The target is a DUF2384 domain-containing protein, with the sequence: MSWEDLDDPTPPDVRGTAQQREDLAKLCLRVFGTEEGKKLLQWLQDMYVNVPIAVPGTDSSHAYYAEGCRNVVRDIMARINQARNL

The starting binder is a nanobody, numbered sequentially along its chain: EVQLVESGGGLVQAGGFLRLSCELRGSTFRNSAMAWFRQAPGKEREFVAGMSYYTEYAEFVKGRFTISRDNAKSTVYLQMSSLKPEDTAIYFCARAKYILGLEEEEGVEYWGRGTQVTVSS

Modelled complex:
């Protein structure tokens, strides 16, 4: 809550899930939009997104683990894109 | 060796259409961050459009140009419509280092030779 909101009877949690998602998206863009952040995002892309998911001879638990790691990075990328579109 | 091969430039009348093509050779195209820049005589090179996991357009181009890609052909396109004499420039294909910040010229790692677009009034 900002200082201006002290005169507003609305409780802070009324900003709710929608505002929290927007704030997180803006944070992701702010962090990953820096020069160091762009390098880190590129490394995450190369490490987890631009790799094969299935390795012949491995069980399905390895595939689920690898897909889980990939999805974390894709979620970050989606939030950055959400913030770009605000 | 990484090469960017542009084509599709030429002379066109105002209000006309052109499609620029840029083929990436010598590197993996899928997931590549690709962009188009342009440079008019006596002016600085400027961003036109870019594509990685998202698309970005310069403000002056909004609504008139569309960037797209064909991964099977390792090619990025710039579909240009409603062309104006002010669009006259050399158009450069670029591959960026990072998937974010496509408009930043400093982030370009490979440049094409460019293709001339001339729009007559």
């Amino acid at each position: 809550m900002s200082w201006e909101d002290l005169d507003d009877p609305t409780p802070p949690d009324v900003r709710g899930t929608a505002q929290q998602r927007e704030d997180l998206a803006k944070l992701c863009l702010r962090v990953f939009g820096t020069e160091e952040g762009k390098k880190l995002l590129q490394w995450l892309q190369d490490m987890y997104v631009n790799v094969p998911i299935a390795v012949p001879g491995t069980d399905s638990s390895h595939a689920y683990y690898a897909e889980g790691c990939r999805n974390v990075v894709r979620d970050i990328m989606a939030r950055i894109n959400q913030a770009r579109n605000l | 060796e990484v090469q960017l091969v542009e084509s599709g430039g030429g002379l066109v009348q105002a209000g006309g259409f052109l499609r620029l093509s840029c083929e990436l050779r010598g590197s993996t195209f899928r997931n590549s961050a690709m962009a188009w820049f342009r440079q008019a005589p006596g002016k600085e090179r400027e961003f036109v459009a870019g594509m990685s996991y998202y698309t970005e357009y310069a403000e002056f181009v909004k609504g008139r140009f569309t960037i797209s890609r064909d991964n099977a052909k390792s090619t990025v396109y710039l579909q240009m419509s409603s062309l104006k004499p002010e669009d006259t420039a050399i158009y450069f294909c670029a591959r960026a280092k990072y998937i974010l910040g496509l408009e930043e010229e400093e982030g370009v790692e490979y440049w094409g030779r460019g293709t001339q677009v001339t729009v007559s009034s």

All structures and binding outcomes described here are computed predictions, and none comes from an experiment.

With N31Y+Y53D+L100V in place, the binder is predicted to bind far worse than the starting design. In the starting binder, N31 of CDR1 hydrogen-bonds to target N50, while Y53 of CDR2 rests on target M77 and hydrogen-bonds to its backbone. L100 of CDR3 sits among target F32, K38, L41 and I80. The mutant cannot be placed reliably on the target, and no single change can be blamed.

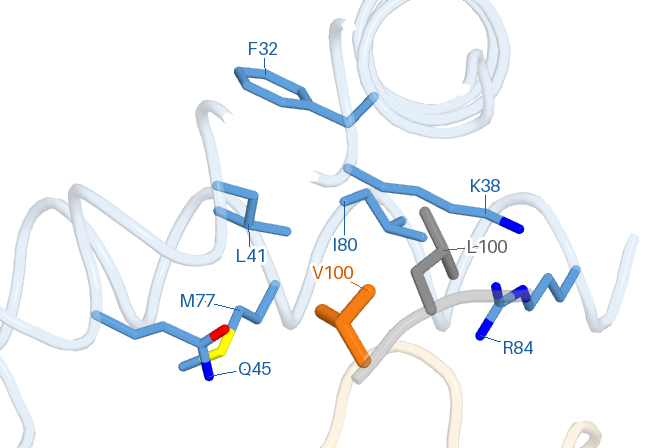
L100V is shown near target F32, K38, L41 and I80, with the old side chain gray, the new one orange and target residues blue. In every panel, a dashed line is a polar contact in that particular model; the text follows the consensus of the predictions, so the two can differ.

The predicted effect of Y53D+L100V on binding is strongly detrimental. Binder N31 is retained, yet no dependable complex emerges. Shrinking both the side chain on target M77 and the one against target F32 and L41 may remove more nonpolar contact than this design can spare.

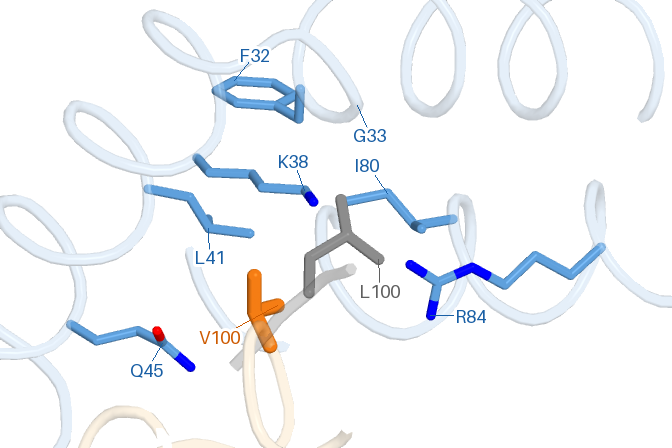
L100V is shown with target F32, K38, L41 and I80.

The binder bearing N31Y+L100V is expected to engage the target far less tightly than the starting design, which remains the current lead. Keeping binder Y53 does not restore a credible binding mode. Suspicion falls on L100V, common to all the mutants so far, although none tests it alone.

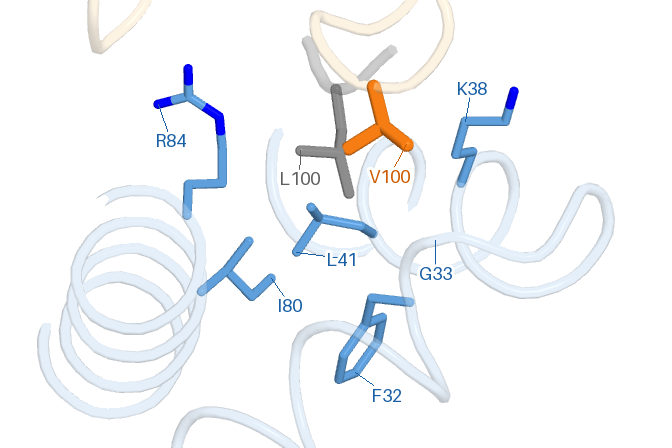
L100V is overlaid on the earlier design's pose, beside target F32, K38, L41 and I80.

With Y53D+T55D+E109A in place, predicted binding is about the same, and the changes are not kept. Binder D53 only grazes target R74 and M77, D55 loses the threonine's faint contact with target R84, and position 109 has no lasting contact before or after. Binder Y54 shifts from target R84 onto M77, A78 and N81, which may compensate for the ring lost at position 53.

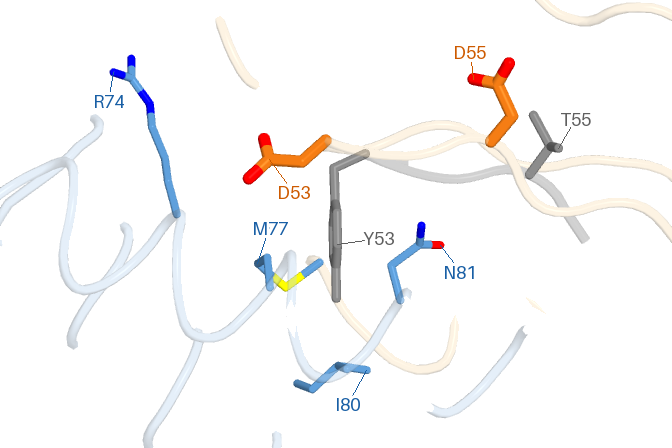
Y53D+T55D is shown with target R74, M77, I80 and N81.

The computed effect of N31Y+Y53D+T55D is roughly neutral, so the current lead stands. Binder Y31 trades the hydrogen bond to target N50 for packing against V49, D53 lies against target M77, and Y54 makes the same shift as before. N31Y and Y53D are thus tolerated together, at least alongside binder D55 and L100.

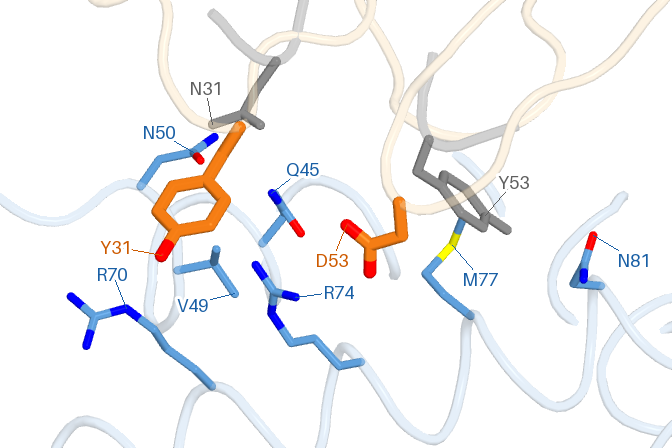
N31Y+Y53D is shown with target V49, N50, R74 and M77.

The binder bearing Y53D+T55D+G107D is predicted to engage the target more tightly than the current lead, and takes its place. Where the CDR3 glycine had no stable contact, D107 forms a salt bridge with target K38, despite the like charge of target E35 nearby. Binder D53, Y54 and I99 all lean on target M77, and D55 brushes target N81. Because the two CDR2 changes also occur in the neutral mutants, the salt bridge is a likely source of the gain, though it is not tested separately here.

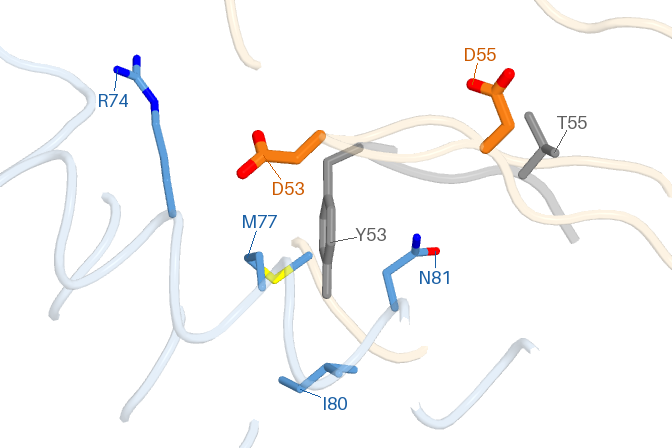
Y53D+T55D is shown beside target R74, M77, I80 and N81.

With Y98L+I99V in place, the binder is expected to bind far worse. In the current lead, Y98 lies across target K38, K39 and Q42, while I99 contacts target L41, Q45 and M77 and hydrogen-bonds through its backbone to Q42. The mutant has no trustworthy pose, but smaller side chains plausibly leave this helical surface poorly covered.

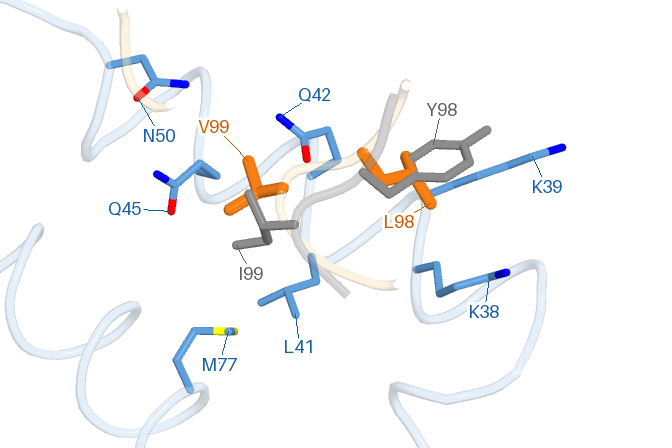
Y98L+I99V is overlaid on the earlier design's pose, with target K38, K39, L41, Q42 and Q45.

The predicted effect of L100V alone is favorable, and this mutant becomes the current lead. Binder V100 gives up target F32, keeps K38, L41 and I80, and gains M77. The earlier suspicion of valine therefore needs revising. This design differs from the poorly faring Y53D+L100V mutant only by T55D+G107D, which suggests that the shorter side chain suits the site once the loops have other support, perhaps from the salt bridge to target K38.

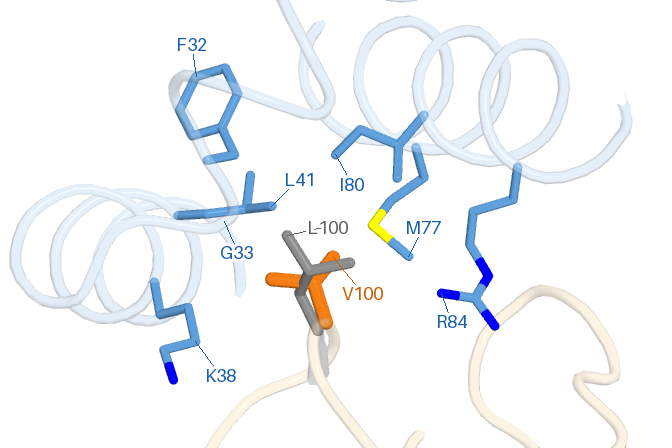
L100V is shown among target F32, K38, L41, M77 and I80.

The binder bearing N31Y+A96L is modelled as engaging the target more tightly than the current lead, and both changes are carried forward. In place of the asparagine's hydrogen bond to target N50, Y31 packs against target V49 and R74 and makes a backbone hydrogen bond to Q45. Binder T28 now meets target N50 and Y54 regains target R84, while some packing is lost, including that of V100 with target L41. Position 96 has no persistent target contact as either residue, so the broad tyrosine ring is the more obvious explanation, but an indirect contribution from L96 cannot be excluded.

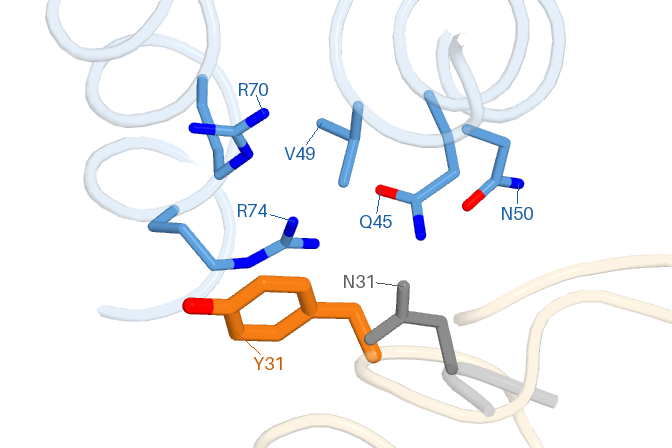
N31Y is shown with target Q45, V49, N50 and R74.

With S32A+Y54L+I99T in place, predicted binding is far worse. In the current lead, S32 only skims target Q45, whereas Y54 covers target M77, N81 and R84, and I99 fits against target L41, Q45 and M77. No convincing complex is obtained for the mutant. Losing the ring or putting a polar threonine into a largely nonpolar site could each be costly.

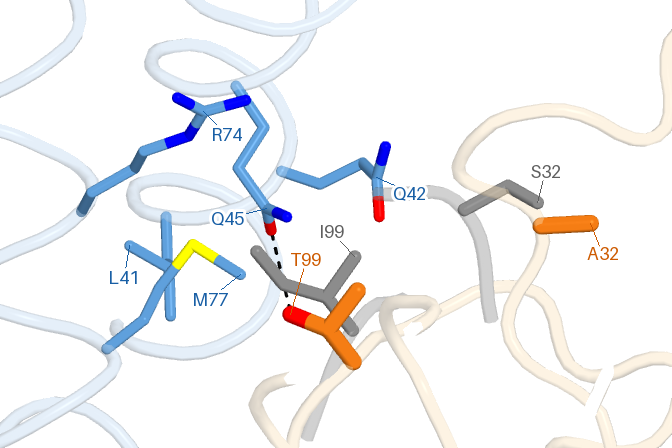
S32A+I99T is shown with target L41, Q42, Q45 and M77.

The computed effect of the reversion D53Y is detrimental. In the current lead, D53 touches target R74 and M77 and forms a salt bridge with R74. Tyrosine keeps that packing and adds a hydrogen bond to target Q45, but cannot pair with the charge. Binder R30 also ends up near target R74, and Y31 loses its contact with that arginine. Charge complementarity appears to matter more here than added bulk.

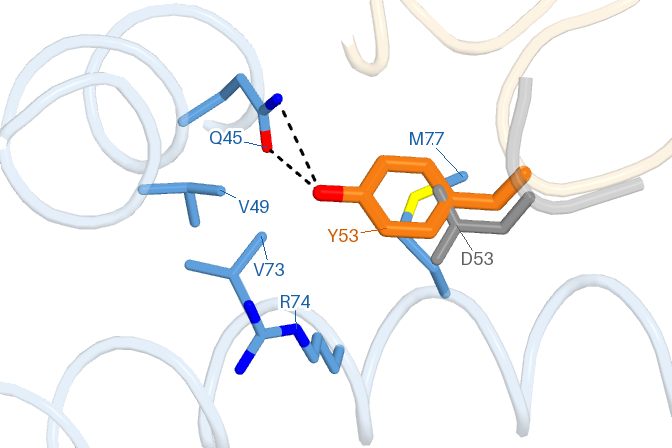
D53Y is shown with target Q45, R74 and M77.

The binder bearing D107I is predicted to engage the target far less tightly than the current lead. Isoleucine cannot form the salt bridge with target K38, and the mutant finds no well-defined position on the target. This single change argues that the aspartate's attraction to K38 outweighs any repulsion from target E35.

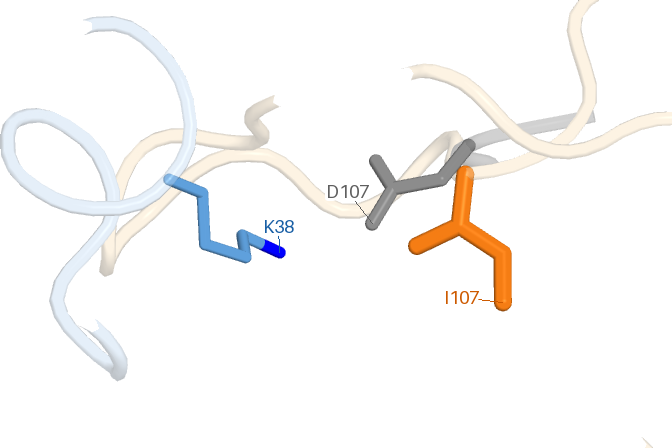
D107I is overlaid on the earlier design's pose, next to target K38.

With E56D+D107Y in place, the binder is expected to bind far worse. Both changes affect salt bridges: E56D shortens the side chain that reaches target R84, and D107Y removes the charge facing target K38. The new contacts are too uncertain to read. Given the result for D107I, the change at position 107 could suffice, leaving the cost of E56D unknown.

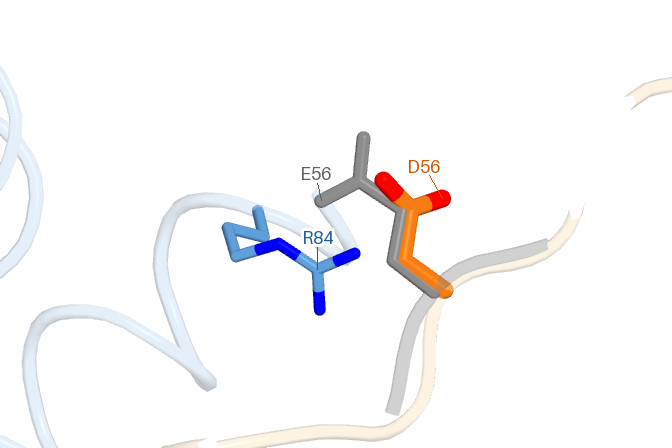
E56D is overlaid on the earlier design's pose, next to target R84.

The predicted effect of S52G+Y98T is severely detrimental. Binder S52 has only marginal contact with target M77, whereas Y98 spans target K38, K39 and Q42, and the mutant yields no reliable arrangement. Threonine probably cannot replace a ring lying along these long side chains, although glycine might also loosen CDR2.

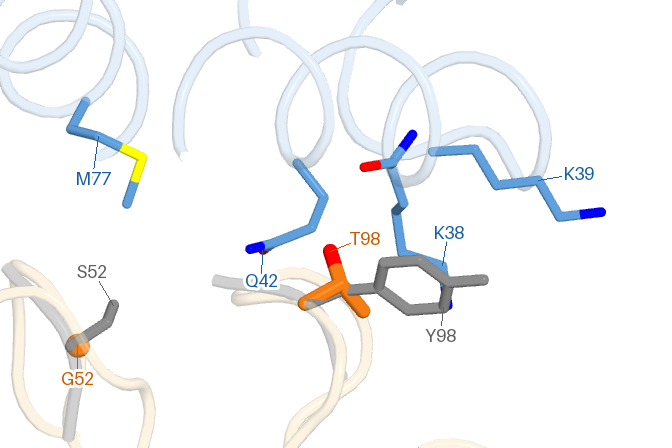
S52G+Y98T is overlaid on the earlier design's pose, with target K38, K39, Q42 and M77.

The binder bearing Y31N+D53Y+V100L is modelled as engaging the target less tightly than the current lead. Of these restored starting residues, N31 scarcely reaches target Q45 and lacks the packing with V49 and R74. Y53 contacts target Q45, V73, R74 and M77 but forfeits the salt bridge, and L100 recovers target F32 and L41 at the expense of M77. The decline agrees with the single changes at positions 53 and 100.

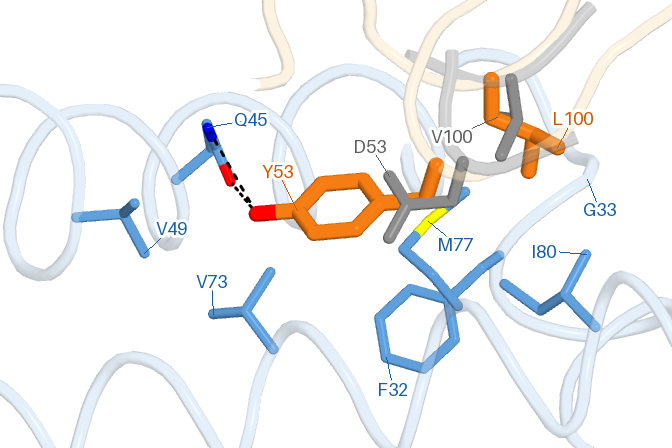
D53Y+V100L is shown with target F32, Q45, V73, M77 and I80.

With S52D in place, predicted binding is far worse. The serine lies at the edge of target M77, and the aspartate instead forms a salt bridge with target R84. Meanwhile binder Y31 loses its hydrogen bond to target Q45 and its packing with R74, and takes over from T28 against target N50. The contacts do not fully explain so large a loss, but another acid beside binder D53, D55 and E56 may disturb how the loops sit.

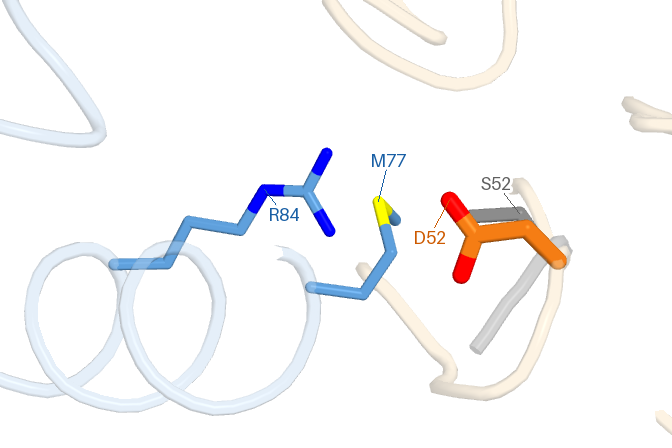
S52D is shown with target M77 and R84.

The computed effect of V100G+D107G is strongly detrimental. The glycines strip away both the packing against target K38, M77 and I80 and the salt bridge to K38, and may also make CDR3 more flexible. The mutant cannot be positioned with confidence, and these causes cannot be separated.

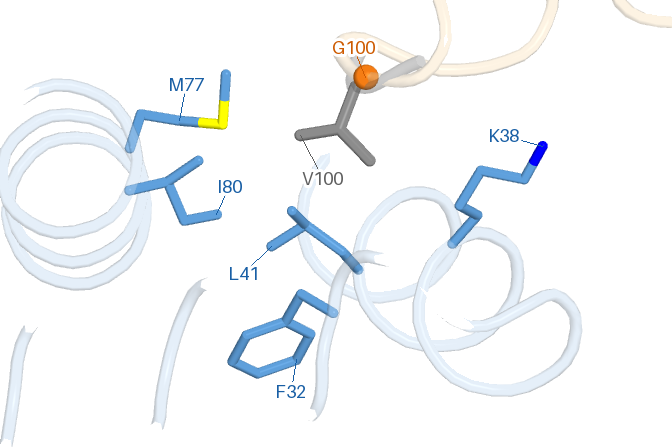
V100G is overlaid on the earlier design's pose, among target K38, L41, M77 and I80.

The best design overall carries N31Y+Y53D+T55D+A96L+L100V+G107D. Its interface is modelled with confidence, and it is predicted to bind far better than the starting nanobody. Its sequence is: EVQLVESGGGLVQAGGFLRLSCELRGSTFRYSAMAWFRQAPGKEREFVAGMSDYDEYAEFVKGRFTISRDNAKSTVYLQMSSLKPEDTAIYFCARLKYIVGLEEEEDVEYWGRGTQVTVSS

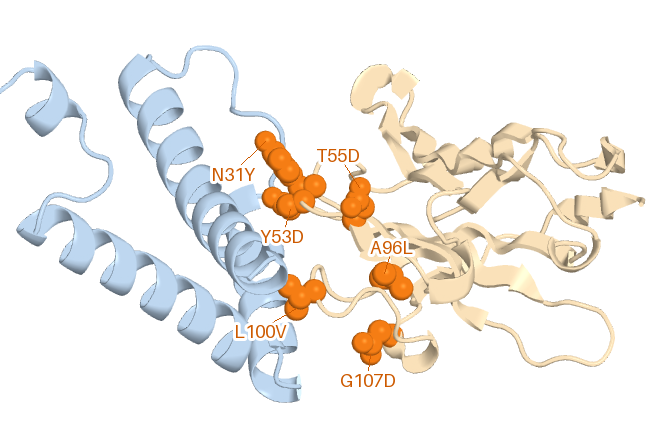
The whole final complex is shown with the target pale blue, the binder pale orange and the side chains that differ from the start as orange spheres.

For this target, the predictions favor a binder that covers the helical surface around L41, M77 and I80 with nonpolar side chains and meets the surrounding positive charges with acids. In CDR3, this means an aromatic Y98 across target K38, K39 and Q42, followed by aliphatic I99 and V100, with valine preferred to leucine only in a background containing D55 and D107. In the other loops, Y31 covers target V49 and R74, and Y54 covers target M77, N81 and R84. The favored charge pairs are binder D107 with target K38, D53 with target R74, and E56 with target R84. Single changes support the choices at binder positions 53, 100 and 107, while the others rest on contacts and combined changes.

The predictions disfavor removing the acid at binder position 107, returning to tyrosine at 53 once its salt bridge has formed, and combinations that shrink Y54, Y98 or I99 or leave position 100 without a side chain. They also disfavor aspartate at position 52, where a new salt bridge comes with much weaker predicted binding, so the placement of each acid appears to matter more than negative charge in general.